Mutating a minibinder against a Pseudomonas DUF4440 protein

The target is a DUF4440 domain-containing protein from Pseudomonas, and the binder is a helical miniprotein of 63 residues. All structures and binding outcomes here come from computation, not measurement.

Target sequence: MTTAALNLALQARLDLLQTLWALGDAAGIVAELYTERTEITGAGNDALFQGPAALQALMTEMVEGSRGASIRIDRLRTLGECAAYTWVTWHVLPVQGEAFAMKSLFVWQLTEAGWRIVADMYAEGQINL

Starting binder: MTIREKLEVLERRLPPESRKYARAAKAAVDRNAGASEAELLRLVRRALRPIGPSAYLEFVGLR

Structure prediction before any mutation:
């Protein structure tokens, strides 16, 4: 798969994430974007969120506190044929207060079900390129 | 719920080591009682920043 084809495939996964987020569908986000082995943590968090229940609880908090989010891929790098990472910027629209930016490193793996995020490290702010 | 009431709920939900940030947010709100809602929310966001954006989203999502 070319880098351009991979960019389109990962963008399609993130478009689905944005759609499910706007619908408030945390369980859908977990089912469609993550795996049972996916790990998430971020700045300010001492925990590593792991497993479908923990990820669904995290995503529930995120979607219930927001009207939506959009995600821009800032950089894509392949790690062979079946893995990649992306630096992304989130623009979050909270239910109250001003919009703000988050940034993440996503690690992706190609599974039998397609591309899935297997690790996410998030922090406040954006990536200026 | 009021901003202060939401912060009291958030404080109880946070891990013990993180509760000081909800208390700081409450103190900031109390010191600025005459401020607009928008200004109070900016103060809360600033106080919660060290424990990440998910804390702020949990706070505003409380009903």
């Amino acid at each position: 798969m070319t880098t351009a084809a991979l960019n389109l495939a990962l963008q399609a996964r993130l478009d689905l994430l944005q759609t499910l987020w706007a619908l408030g569908d945390a369980a859908g986000i977990v089912a469609e974007l993550y795996t049972e082995r996916t790990e998430i943590t971020g700045a300010g968090n001492d925990a590593l969120f792991q497993g479908p229940a923990a990820l669904q609880a995290l995503m529930t908090e995120m979607v219930e506190g927001s009207r939506g989010a959009s995600i821009r891929i800032d950089r894509l790098r392949t790690l062979g044929e079946c893995a990649a990472y992306t630096w992304v910027t989130w623009h979050v629209l909270p239910v109250q207060g001003e919009a703000f930016a988050m940034k993440s490193l996503f690690v992706w793996q190609l599974t039998e079900a397609g591309w899935r995020i297997v690790a996410d490290m998030y922090a406040e702010g954006q990536i200026n390129l | 719920m009021t901003i202060r009431e939401k912060l009291e709920v958030l404080e109880r939900r946070l891990p013990p080591e993180s509760r000081k940030y909800a208390r700081a947010a409450k103190a900031a709100v109390d010191r600025n009682a005459g401020a607009s809602e928008a200004e109070l929310l900016r103060l809360v966001r600033r106080a919660l920043r060290p424990i990440g954006p998910s804390a702020y989203l949990e706070f505003v999502g409380l009903r």

The target's site spans a helix bearing Leu58, Met62 and Gly65, strands bearing Val92, Pro94, Phe100, Met102 and Tyr122, and a loop from Val95 to Glu98. Its acidic residues include Asp46, Glu61, Glu64, Glu98 and Glu124. The starting binder, the first running best, meets it mainly through helix 3 (Leu41, Arg42, Arg45, Arg49) and helix 4 (Pro53, Tyr56, Leu57, Val60).

E17R with R45K and R49L appears inconsequential for predicted binding. In binder helix 2, Arg17 turns a like-charge approach to the target's Asp46 into a salt bridge. Binder positions 45 and 49 both lose their salt bridges to the target's Glu124, though Lys45 still touches its Phe100 and Leu49 touches both. Gains and losses may cancel, and the starting design stays.

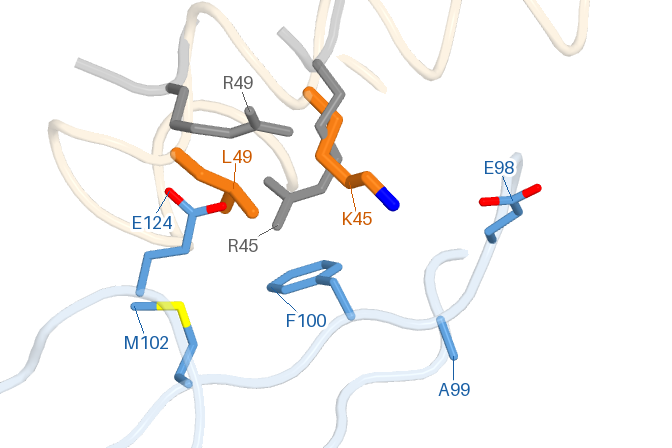
R45K and R49L near the target's Phe100 and Glu124, with old side chains in gray, new ones in orange and target residues in blue. Dashes in these pictures mark polar contacts in a single prediction; a bond that most other predictions lack is treated as absent in the text.

The R42V and R45Y variant's predicted binding falls far below the running best. The binder's Arg42 pairs with the target's Glu98, and its Arg45 with Glu124 while resting on Phe100. Both replacements are neutral, and the variant cannot be placed reliably on the target. Lost charge pairing is a plausible cause, though the two mutations are not separated.

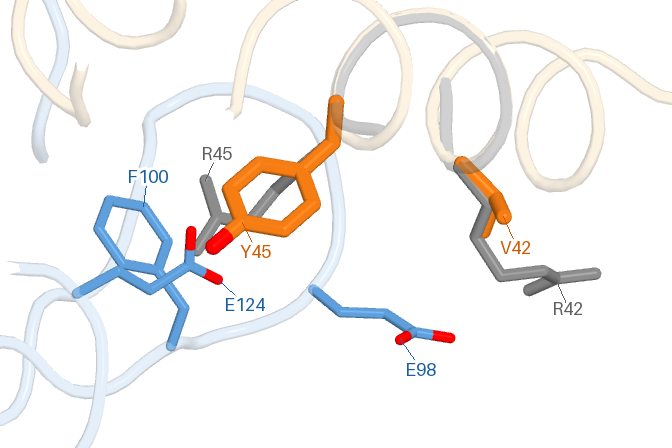
R42V and R45Y laid onto the earlier design's pose, near the target's Glu98, Phe100 and Glu124.

Next is Y56F with L57F. Predicted call: greatly reduces binding. The binder's Tyr56 lies against the target's Pro94 and Phe100 and hydrogen-bonds to the Gln96 backbone, while its Leu57 nestles among Met62, Gly65, Val92, Pro94 and Phe100. No dependable complex emerges. The missing hydroxyl at 56 or a rigid ring crowding position 57 could be responsible.

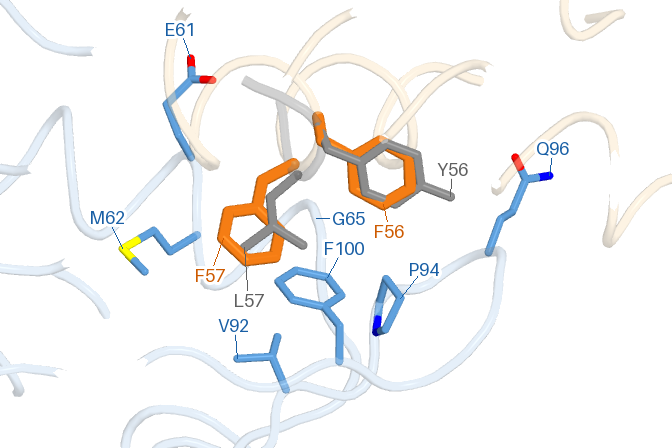
Y56F and L57F with the target's Met62, Val92, Pro94, Gln96 and Phe100.

E17S, L41M and G61R together seem to help predicted binding. Binder Gly61, in helix 4, only grazes the target, whereas Arg61 lies along the target's Glu61 and Glu64 and forms a salt bridge with the latter. Ser17 removes an acid from beside the target's Asp46, and Met41 keeps leucine's contacts with Gln96 and Gly97. Elsewhere, binder Glu37 gains a hydrogen bond to the target's Gln96 and Ser54 reaches its Tyr122, while binder Tyr56 loses its hydrogen bond and its Pro94 contact. A better charge match may explain the gain, but no mutation is isolated. All three carry forward in the new running best.

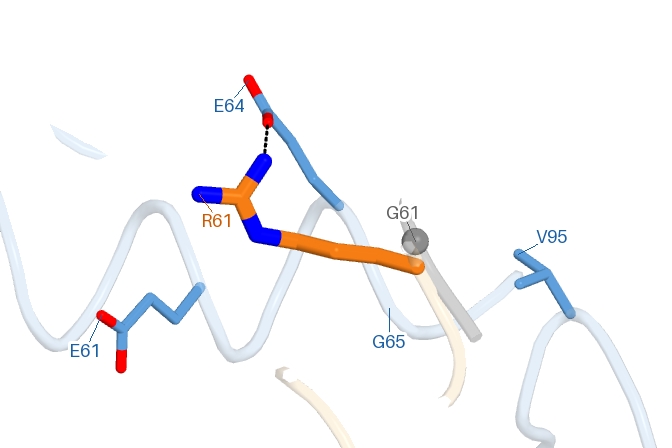
G61R beside the target's Glu61, Glu64, Gly65 and Val95.

R42K yields a binder predicted to be about equivalent to the running best. Lysine keeps both the packing and the salt bridge with the target's Glu98, suggesting that either long, positive side chain serves here. Arg42 is retained.

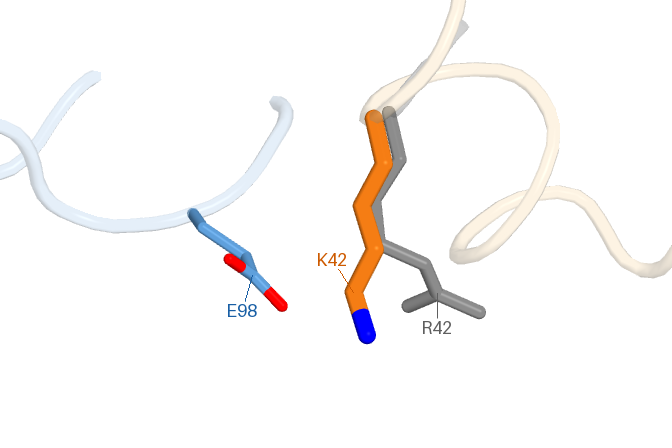
R42K next to the target's Glu98.

R45Y with R49Y and P53I appears severely detrimental to predicted binding. The tyrosines replace both binder arginines facing the target's Glu124. Isoleucine replaces the compact Pro53, which sits in helix 4 against the target's Phe100, Met102, Tyr122 and Glu124. The variant has no trustworthy placement, and lost charge cannot be told apart from added bulk as the cause.

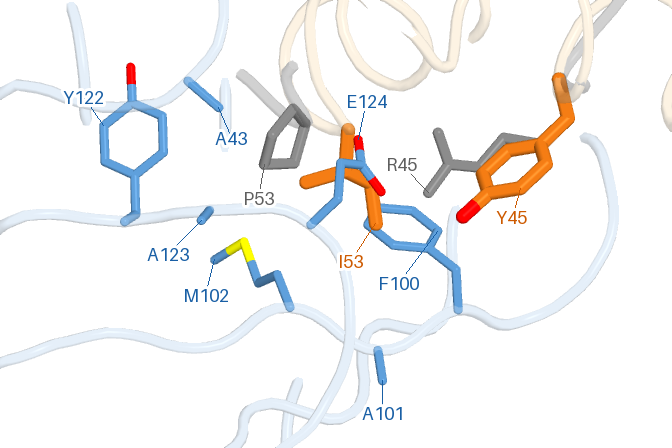
P53I and R45Y laid onto the earlier design's pose, near the target's Phe100, Met102, Tyr122 and Glu124.

In the model, the R45E variant underperforms the running best by a wide margin. This lone mutation puts an acid where the binder's arginine pairs with the target's Glu124 and covers Phe100. No credible complex forms, probably because attraction has become repulsion.

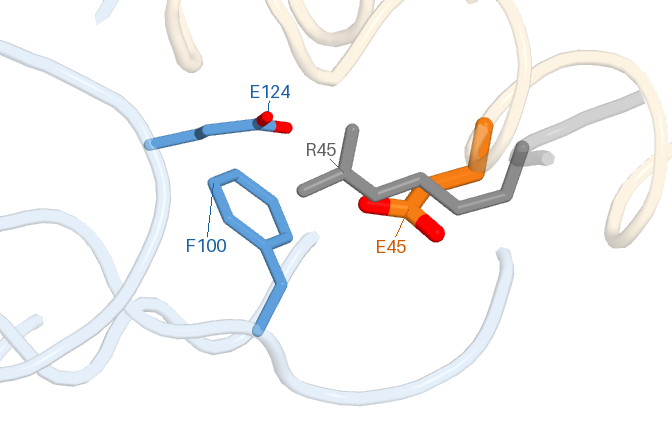
R45E near the target's Phe100 and Glu124.

Next is E58Q. Predicted call: does essentially nothing to binding. The binder's Glu58, in helix 4, sits against the target's like-charged Glu61. Glutamine keeps the contact and drops the charge, while binder Leu57 loses touch with the target's Pro94. That repulsion seems to cost little, and the mutation is not kept.

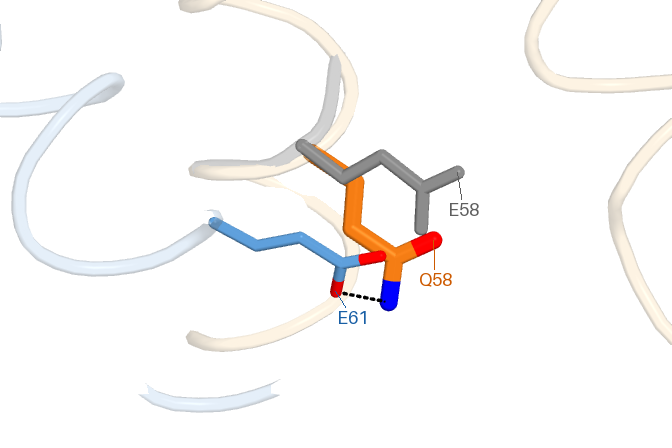
E58Q beside the target's Glu61.

L57Y seems to hurt predicted binding badly. The binder's leucine occupies the nonpolar patch formed by the target's Met62, Gly65, Val92, Pro94 and Phe100, and with tyrosine the binding arrangement becomes uncertain. Taken with the earlier variant containing L57F, this suggests that the space suits a branched aliphatic side chain better than a ring.

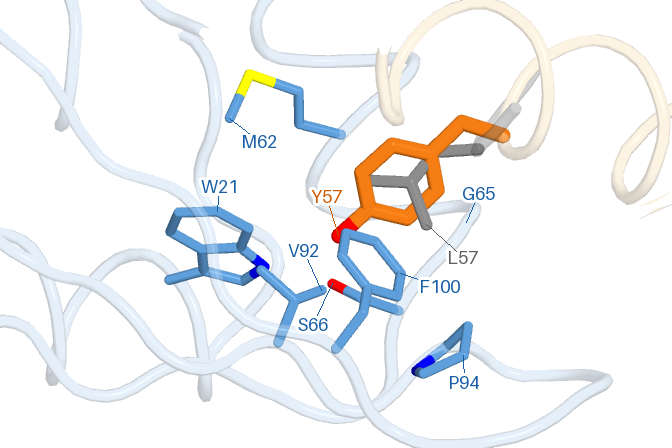
L57Y among the target's Trp21, Met62, Val92, Pro94 and Phe100.

R45W with I51V yields a much looser predicted binder, with no well-defined complex. Binder Ile51, in helix 3, only brushes the target's Ala43 and Gly44. Tryptophan at 45 could in principle stack on the target's Phe100 but offers no charge to Glu124. Given R45E, it is the likelier cause, although I51V is not tested alone.

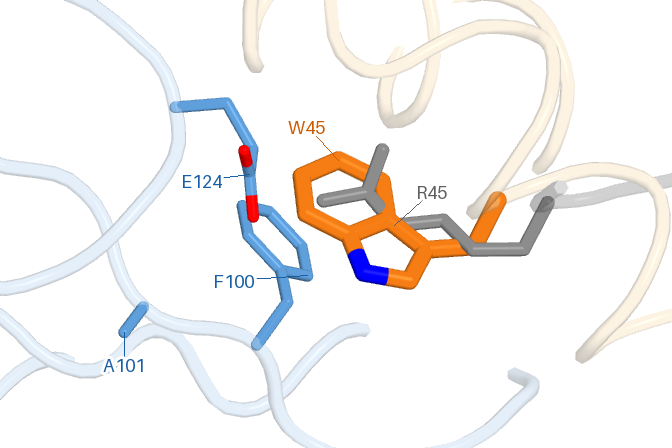
R45W near the target's Phe100, Ala101 and Glu124.

S54Y appears beneficial to predicted binding. The small serine in binder helix 4 touches only the target's Tyr122, while tyrosine also reaches its Leu58, Met62 and Met102. The ring likely covers hydrophobic surface that serine leaves unused. As the only mutation, it earns the credit and enters the running best.

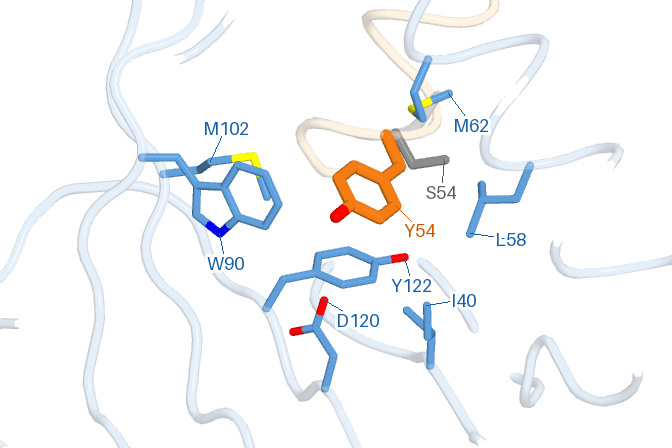
S54Y among the target's Leu58, Met62, Met102 and Tyr122.

The R42A variant's computed binding underperforms the running best. Alanine has neither the reach nor the charge to engage the target's Glu98. Binder Leu57 also loses the target's Val92 and Pro94, as it and Val60 pick up Gly65. Since lysine is tolerated, the missing salt bridge is a reasonable explanation. Arg42 stays.

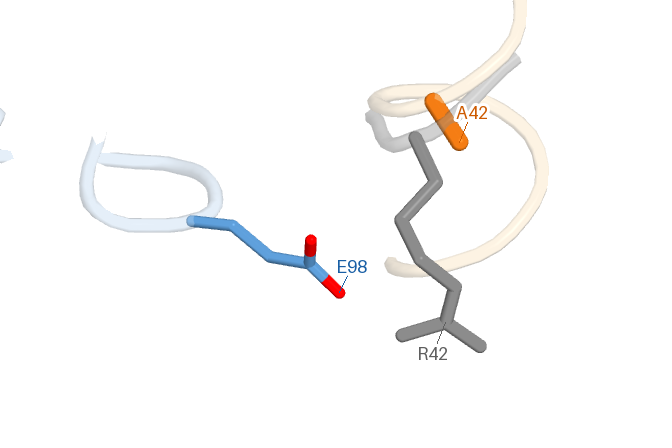
R42A next to the target's Glu98.

Next come E37K, M41Q and Y54K. Predicted call: sharply reduces binding. In helix 3, the binder's Glu37 hydrogen-bonds to the target's Gln96, and its Met41 rests on Gln96 and Gly97. Both change character, and Lys54 puts a charge where tyrosine meets the target's hydrophobic residues. The model settles on no reliable complex. Lys54 looks ill suited, but any of the three may contribute.

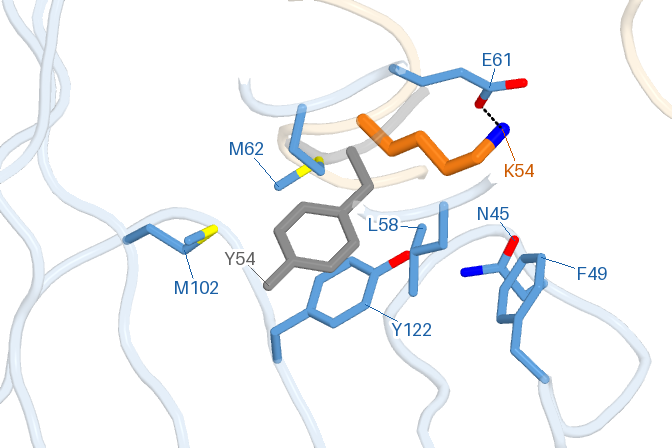
Y54K near the target's Leu58, Met62, Met102 and Tyr122.

R45Q seems to hurt modelled binding greatly. Glutamine gives up the target's Phe100 and Glu124 and instead touches Glu98, hydrogen-bonding to its backbone. Binder Lys6 and Glu37 lose their hydrogen bonds to the target's Gln96, although Tyr56 regains one. A neutral polar group apparently cannot stand in for a positive one here. The only tolerated replacement is lysine, which keeps the charge and the Phe100 contact without the salt bridge, and is seen only alongside other mutations.

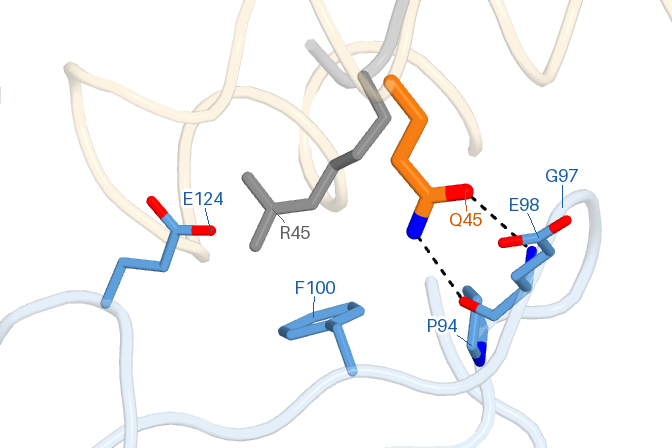
R45Q with the target's Glu98, Phe100 and Glu124.

E37L with R49F is predicted to yield a far looser binder. Phe49 spreads over the target's Phe100, Met102, Ala123 and Glu124, but loses arginine's salt bridge to Glu124. Leu37 loses the hydrogen bond to the target's Gln96, and binder Lys6 and Val60 let go of Gln96 too. The added packing may not repay a weaker hold on that loop. Because the variant containing R49L holds level, lost charge at 49 may not be the whole explanation.

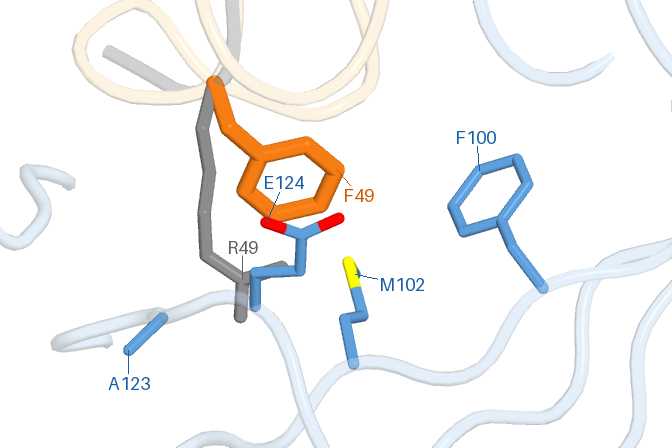
R49F near the target's Phe100, Met102, Ala123 and Glu124, with the old binder laid onto the new pose.

P50T appears detrimental to predicted binding. Either residue, in binder helix 3, only skims the target's Gly44, so direct contacts do not explain the result. However, binder Tyr54 and Leu57 both lose the target's Met62, and Leu57 also loses Val92. Proline's rigid backbone may help position helix 4, and it is retained.

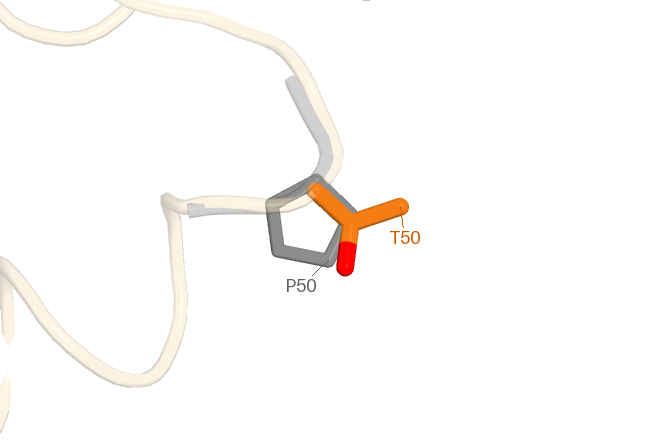
P50T, with no target residue close enough to be drawn.

The A55G and E58L variant's predicted binding outperforms the running best. Binder Leu58 sheds the like charge beside the target's Glu61, keeps that contact and adds one with Met62, while binder Leu57 regains the target's Gly65. Neither alanine nor glycine at 55 makes lasting contact. Since E58Q changes little, nonpolar packing is a likelier explanation than charge removal alone, though a contribution from Gly55 cannot be excluded. Both mutations are kept.

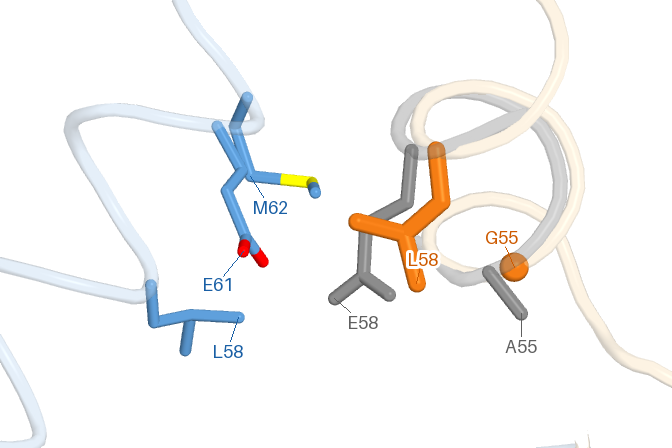
E58L and A55G near the target's Leu58, Glu61 and Met62.

This variant is the overall best, carrying E17S, L41M, S54Y, A55G, E58L and G61R. Its interface is modelled with confidence, and its predicted binding is far better than that of the starting design.

Final binder: MTIREKLEVLERRLPPSSRKYARAAKAAVDRNAGASEAELMRLVRRALRPIGPYGYLLFVRLR

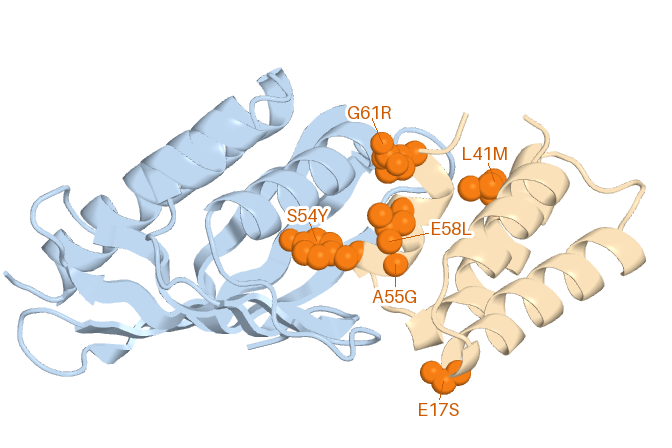
The whole final complex, with the target in pale blue, the binder in pale orange and side chains that differ from the start as orange spheres.

The predictions favor a hydrophobic center on binder helix 4: Pro53 against the target's Phe100, Met102 and Tyr122, tyrosine at 54 reaching its Leu58 and Met62, and leucine at 57 beside its Val92 and Pro94. Around that center they favor positive charge facing the target's acids, above all Arg45 by Glu124 and Phe100, plus arginine or lysine at 42 for Glu98. Binder Arg61 and Leu58 suit the target's helix, though each arrives with other mutations. Binder Lys6, Glu37, Met41 and Val60 hold the target's Gln96 loop, while Tyr56 and Arg49 add contacts with Phe100 and Glu124, respectively. The predictions disfavor neutral or acidic residues at 45, trimming 42 to alanine, a ring at 57 and threonine in place of Pro50. With less certainty, they also argue against a charge at 54, aromatics at 49 and giving up the hydrogen bonds to the target's Gln96 from positions 6 and 37.